The chemical problem at this site is a patchwork surface: acidic side chains and exposed backbone, which need polar partners, lie beside aromatic and aliphatic groups, which prefer to be buried. The target is a DNA-binding Lrp family transcriptional regulator from Phyllobacterium, possibly just one domain of it, and the binder is a nanobody. All structures and binding effects here come from computation, not from measurements at the bench.

Target sequence: MKPVFLQLQCAPGKTYEVAKTLFEREIVSELYSTSGEFDLLAKIYIPEDQDIGKFININVLDIAGIARSLTTLTFTAF

Starting nanobody: QVQLQESGGGLVQAGGSLRLSCAASGSVFRRGIMTWYRQAPGKQREWVATMYANGITYYASSVEGRFTLSRDNAKNTVYLQMNSLKPEDTAVYYCNLILFSDEYWGQGTQVTVSS

The two are predicted to dock like this:
Amino acid sequence: MKPVFLQLQCAPGKTYEVAKTLFEREIVSELYSTSGEFDLLAKIYIPEDQDIGKFININVLDIAGIARSLTTLTFTAF
Amino acid sequence: QVQLQESGGGLVQAGGSLRLSCAASGSVFRRGIMTWYRQAPGKQREWVATMYANGITYYASSVEGRFTLSRDNAKNTVYLQMNSLKPEDTAVYYCNLILFSDEYWGQGTQVTVSS
């Protein structure tokens, strides 16, 4: 499986609640708080034949407090 | 370090069943992503099924409805129940564990389905 990176912008004051919910869902392999335009960076492994957008919507984007997301696909690890 | 050991492979008639096991060292198995892959001779390795730490499972379309993942956390073991086996299921089956950013592979177990 190849990783997908997800950046989340959270509503003001909601970053820790979103991070806690994501952590408790046990679907991300790594989760970091970040500086800049986004608040969280998640590394997610998605099964090869699954719709990436549907997987993220079902497992992540229903969490209250997420304002915006950006998904980055990966091709090659060096 | 985590070590993975597959077992339960063998020779079976078409329409038959097998249960594969993948046992991991340590208690961290429950916190990882467990995946079964298979590789037939001369073919690329194929994704079969995945179980996330929260217990949610996903299956390749070629095996959905016939194969079932389950987990015994007390034994640090994941099972792949394979029913209604077909000759095209013949392959070496590998278990794979992703734990944070680390990836571990078993040595594989042969499954042979005869007509």

Numbering runs sequentially along each chain, with no antibody scheme. Each mutant is made from, and compared with, the best design so far, which I call the parent sequence.

## Mutant 1

After Y59H in CDR2 plus I98P and F100W in CDR3, predicted affinity is much lower. Binder I98 originally packs against target Y45, while Y59 and F100 only graze the target. The mutant has no reliable docked structure. Proline might distort CDR3, but the mutations cannot be separated.

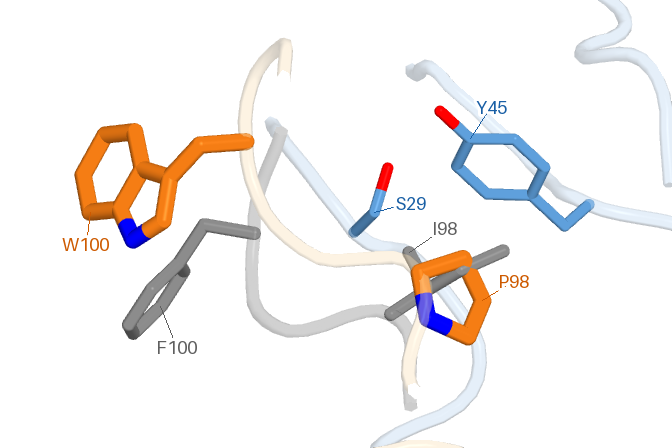
F100W and I98P laid onto the parent's pose near target S29 and Y45, with old side chains gray, new ones orange and target residues blue. These views use one predicted model apiece and draw its polar contacts as dashes; the text goes by what most predictions agree on, which may be fewer bonds.

## Mutant 2

For F100L alone, essentially no effect on affinity is expected. The phenylalanine brushes target S29, and leucine brushes S29 and E30, so the ring seems dispensable. The parent sequence stays.

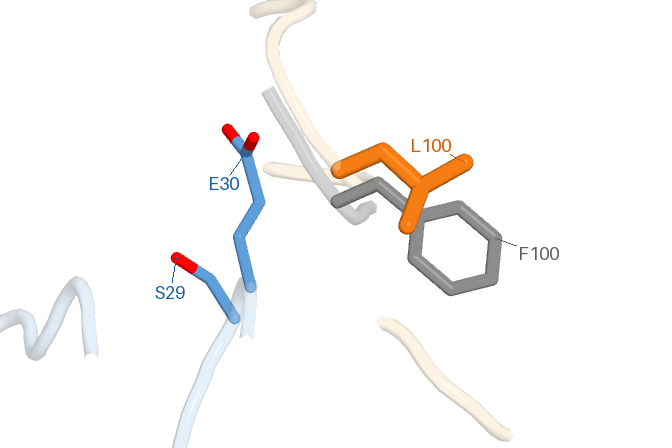
F100L beside target S29 and E30.

## Mutant 3

With I56Q in CDR2 plus L99F and F100L in CDR3, modelled engagement of the target strengthens. Binder I56 hardly reaches target N59, whereas glutamine hydrogen-bonds to it, amide to amide. Position 99 has no stable contact either way, L100 remains peripheral, and binder A53 now packs against target E26. Since F100L alone is neutral, the hydrogen bond is a plausible but unproven cause. All three mutations enter the parent sequence.

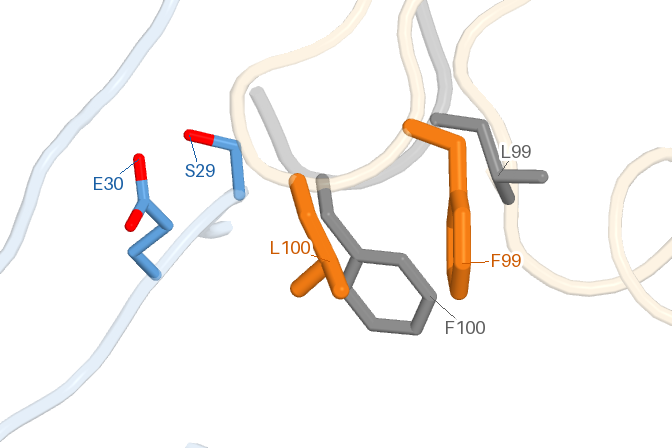
F100L and L99F, with target S29 and E30.

## Mutant 4

R30N in CDR1 with I98V in CDR3 gives a large predicted loss of affinity. Binder R30 forms a salt bridge with target E26, which short, neutral asparagine cannot replace. V98 still lies against target Y45, so I suspect the missing charge, though the smaller valine may also cost something.

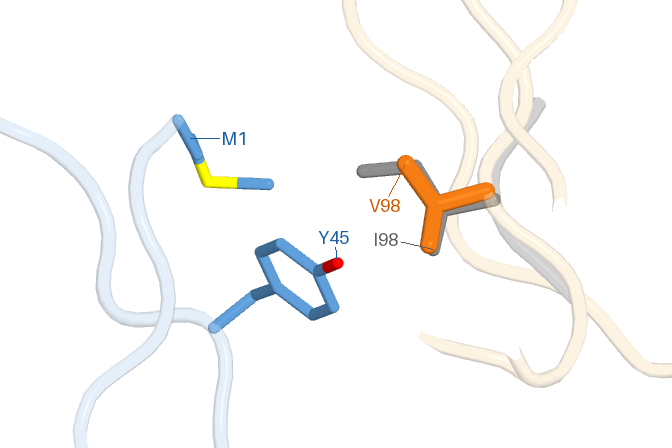
I98V with target M1 and Y45.

## Mutant 5

After Y52M and I98M, computed affinity is far lower. In CDR2, binder Y52 packs against target I27, P47 and F55 and hydrogen-bonds to the Y45 backbone, while I98 rests on Y45. No dependable pose emerges for the mutant. Flexible methionines probably substitute poorly for these shaped side chains.

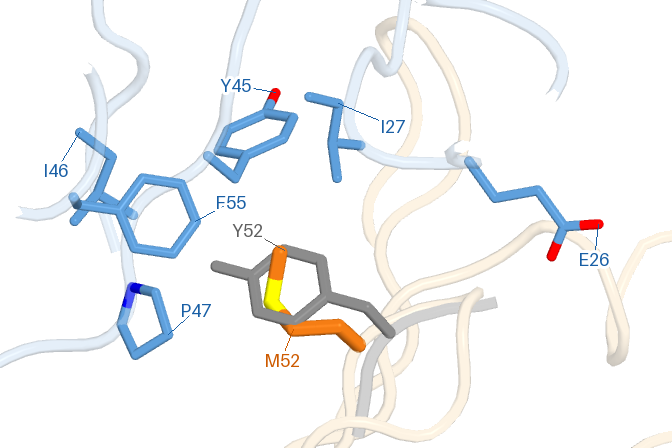
Y52M among target I27, Y45, P47 and F55.

## Mutant 6

The predicted effect of N54R in CDR2 is strongly detrimental. Binder N54 hydrogen-bonds to the backbone of target R25. Arginine instead bonds to the E24 backbone and leans on E26. Positive charge looks attractive near glutamates, but the short amide apparently fits this stretch of backbone much better.

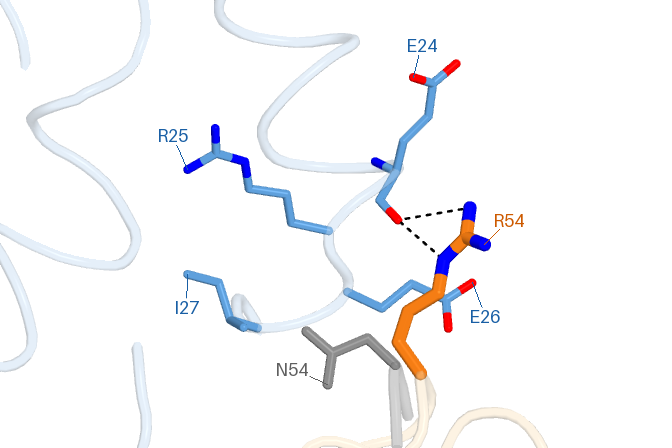
N54R beside target E24, R25, E26 and I27.

## Mutant 7

With G32A in CDR1, Q56N and L100F, predicted engagement weakens. Binder N56, one methylene shorter than glutamine, loses the hydrogen bond to target N59, which suggests that reach matters. Position 32 still has no steady partner. F100 packs against target E30, and binder R31 gains packing on target F23 and a salt bridge to E26, but these evidently do not compensate.

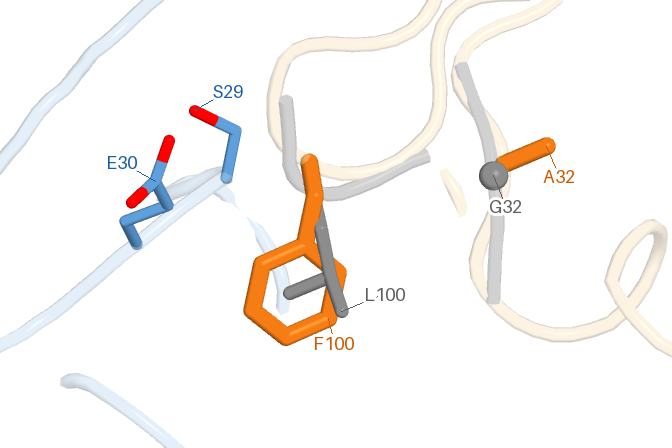
L100F and G32A, with target S29 and E30.

## Mutant 8

For T50N in CDR2, the prediction is a gain of affinity. Both side chains pack against target M1, so the local contact explains little. The backbone of binder L100 gains a hydrogen bond to target S29, hinting at a subtle change in seating. T50N joins the parent sequence.

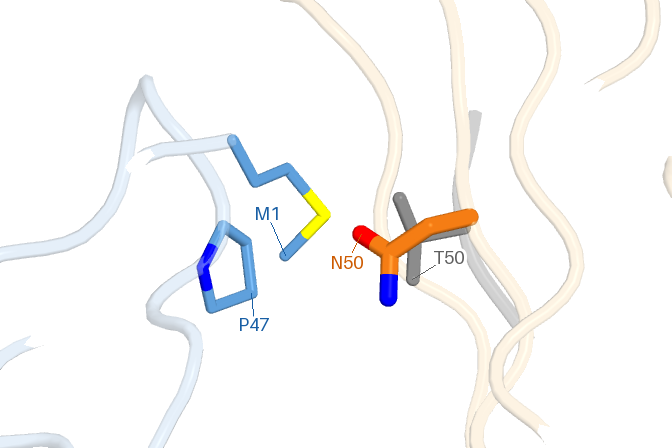
T50N next to target M1 and P47.

## Mutant 9

After Y52F and A53V in CDR2, expected affinity is lower. Binder F52 keeps target P47 and F55, but loses I27 and, lacking a hydroxyl, the bond to the Y45 backbone. V53 packs against target E26 as alanine does, and the bond from binder L100 to target S29 disappears. The hydroxyl probably matters, although valine may share the blame.

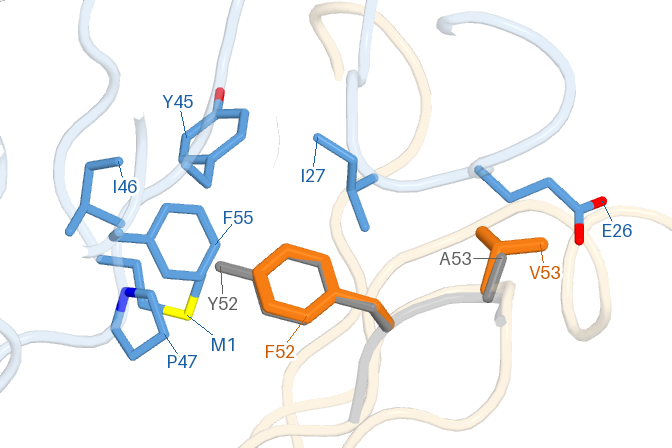
Y52F and A53V among target E26, I27, Y45, P47 and F55.

## Mutant 10

The computed effect of T35A in CDR1 with Y58T in CDR2 is detrimental. Binder Y58 covers target P47, Q50 and F55, and threonine falls short of F55. A35 gives up a faint touch on target M1. Binder I33 and Y52 pick up M1, but W47 loses target E48, Y52 loses P47, and L100 loses its bond to S29. The ring at 58 may help seat its neighbours.

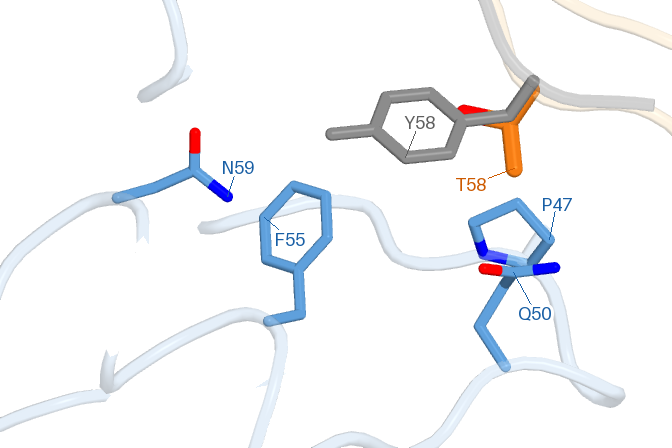
Y58T facing target P47, Q50, F55 and N59.

## Mutant 11

With R30Q and N50V, modelled engagement wanes. Binder V50 keeps target M1 and adds P47, but Q30 has no lasting contact in place of the salt bridge to target E26. Binder L100 also loses its bond to target S29. As with asparagine, a neutral amide at 30 seems a poor stand-in for arginine.

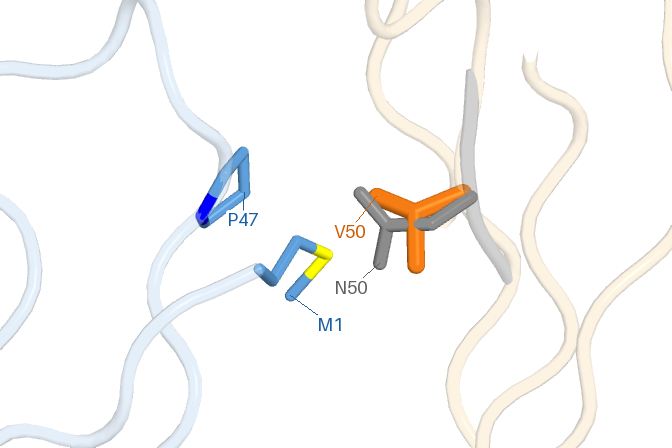
N50V next to target M1 and P47.

## Mutant 12

G32S in CDR1 with A53P in CDR2 brings a predicted gain of affinity. Binder position 32 still makes no stable contact, and P53 packs against target E26 as alanine does, so the contacts do not explain it. Both changes could restrict backbone freedom and lower the cost of ordering the loops. Both enter the parent sequence.

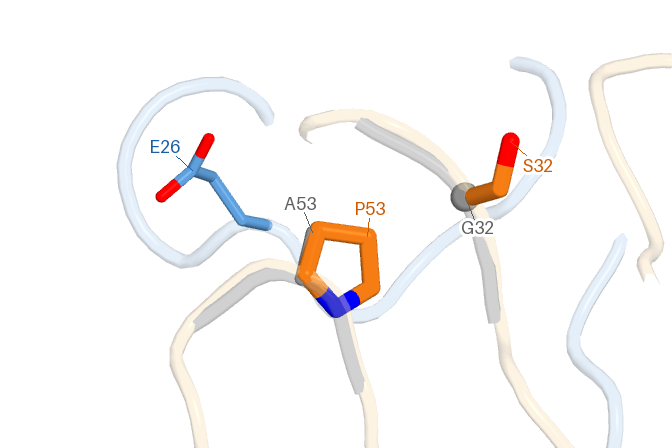
A53P and G32S, with target E26.

## Mutant 13

After Y58W and S101D, predicted affinity is lower. Binder W58 covers the same target residues as tyrosine: P47, Q50 and F55. In CDR3, D101 skims target E30 and K43 as serine does, while L100 loses its packing on E30. Repulsion between aspartate and E30 is one possibility, and the bulkier ring is another.

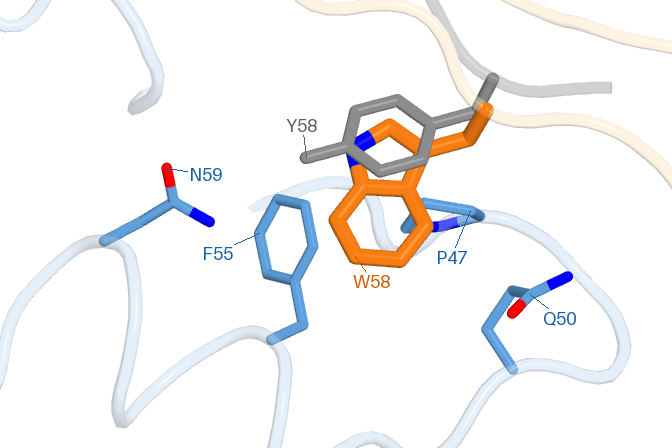
Y58W facing target P47, Q50, F55 and N59.

## Mutant 14

The expected effect of Y58G is detrimental. Glycine leaves target P47 and F55 and only grazes Q50. Binder I33 and T35 gain packing on target M1, but W47 loses E48, Y52 loses P47, and the S61 backbone loses its hydrogen bond to D49. This single mutation suggests that the tyrosine supports the surrounding interface too.

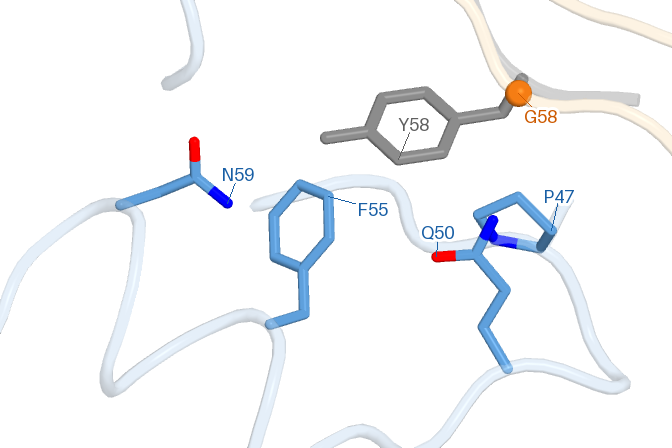
Y58G facing target P47, Q50, F55 and N59.

## Mutant 15

With I33R in CDR1 and Y52K, computed engagement falls sharply. Binder I33 normally packs against target Y45, and Y52 fills the patch formed by target I27, P47 and F55. The mutant finds no convincing pose, probably because burying charges against these nonpolar groups is costly.

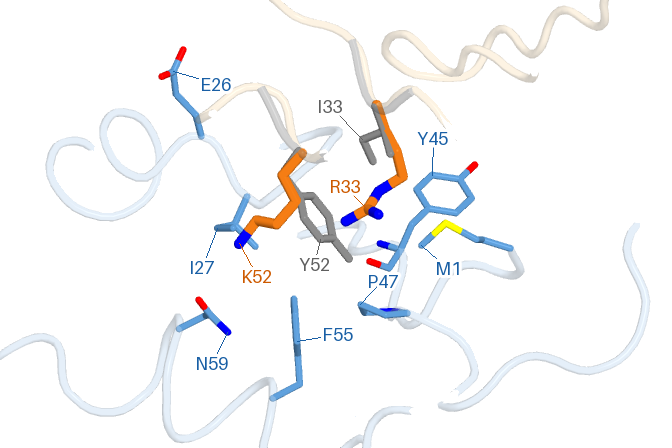
Y52K and I33R laid onto the parent's pose near target I27, Y45, P47 and F55.

## Mutant 16

For Y52D, N54L and S101T, the prediction is a large loss of affinity. Aspartate puts a charge where the binder's ring meets target I27, P47 and F55, and leucine removes the amide that bonds to the target R25 backbone. S101 is only marginally involved. With no trustworthy pose, the individual costs are unknown.

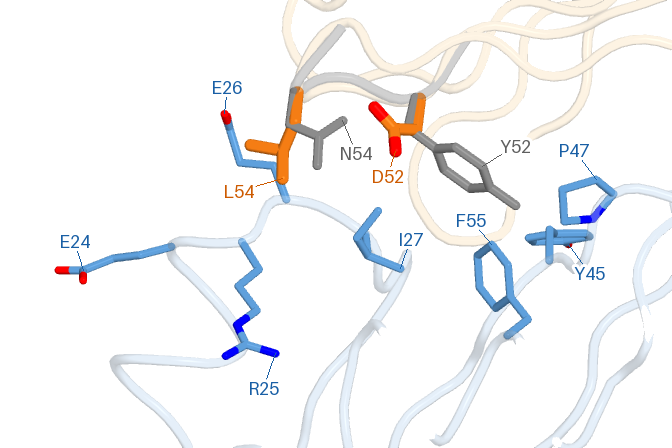
Y52D and N54L laid onto the parent's pose near target R25, I27, Y45, P47 and F55.

## Mutant 17

After P53K, L100F and S101D, modelled affinity is much lower. Binder K53 keeps the packing on target E26 and adds a hydrogen bond to the V28 backbone, while F100 and D101 keep their predecessors' contacts around target E30 and K43. However, binder Q56 loses its bond to target N59. Removing proline may let CDR2 shift, and aspartate may again be unwelcome.

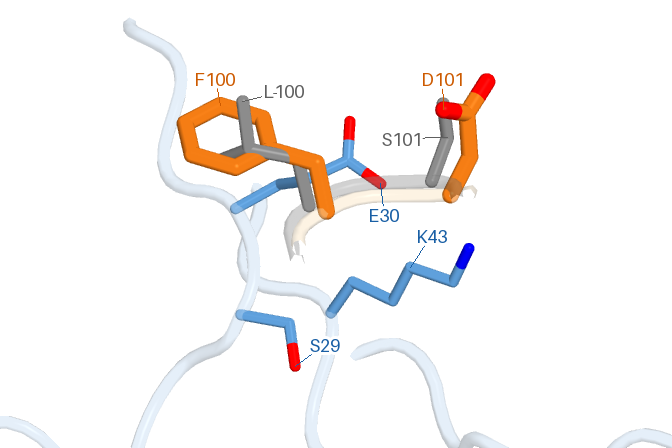
L100F and S101D beside target S29, E30 and K43.

## Mutant 18

The predicted effect of R30Y is detrimental. The binder loses its salt bridge to target E26, and tyrosine finds no steady partner. This isolated change supports the inference that position 30 needs its positive charge.

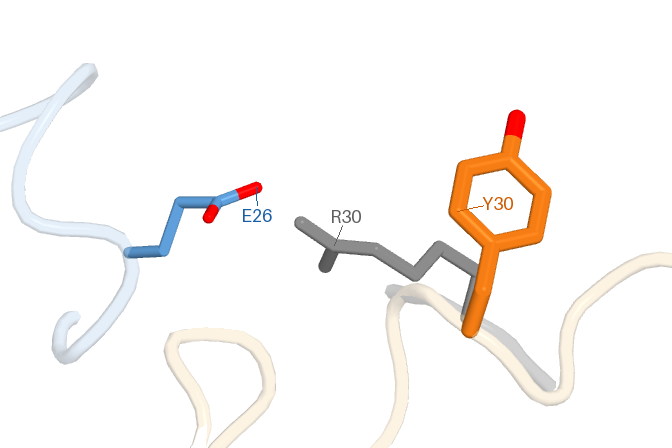
R30Y near target E26.

## What the predictions favor

The best design is mutant 12, which carries G32S, T50N, A53P, I56Q, L99F and F100L. Its modelled interface is confident, and it is predicted to bind far better than the starting nanobody.

Final sequence: QVQLQESGGGLVQAGGSLRLSCAASGSVFRRSIMTWYRQAPGKQREWVANMYPNGQTYYASSVEGRFTLSRDNAKNTVYLQMNSLKPEDTAVYYCNLIFLSDEYWGQGTQVTVSS

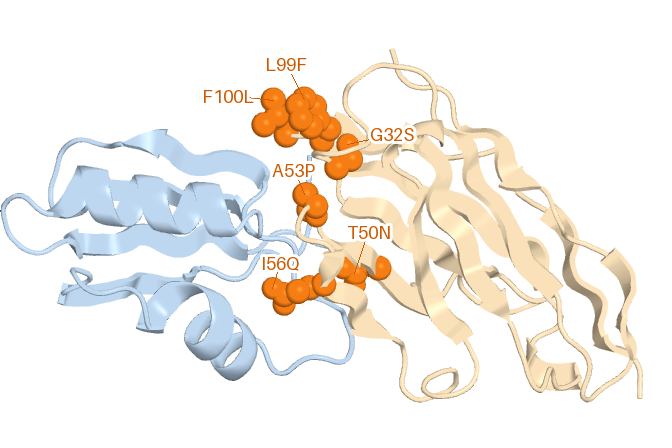
The final complex, with the target pale blue, the binder pale orange and side chains that differ from the start as orange spheres.

The predictions favor tyrosines at binder positions 52 and 58 over target P47 and F55, with Y52 also bonding to the Y45 backbone. Binder I33 and I98 supply nonpolar cover for target Y45. In the framework, binder W47 packs against target M1 and P47 to D49, while Y37 and S61 hydrogen-bond to M1 and D49, though none of these three is varied.

Around that core, polar groups need the right charge and reach: binder R30 for target E26, a short amide at 54 for the R25 backbone, and a longer amide at 56 for N59. Asparagine is preferred to threonine at binder position 50, and S32 with P53 is favored as a pair. Position 100 tolerates leucine or phenylalanine.

Avoid neutralizing R30, replacing either key tyrosine, putting arginine at 54 or introducing charge into the nonpolar patch. Aspartate at 101 is suspect, although it only appears alongside other mutations. New contacts are no guarantee of improvement, since several mutants gain them while losing established ones and are predicted to bind less well.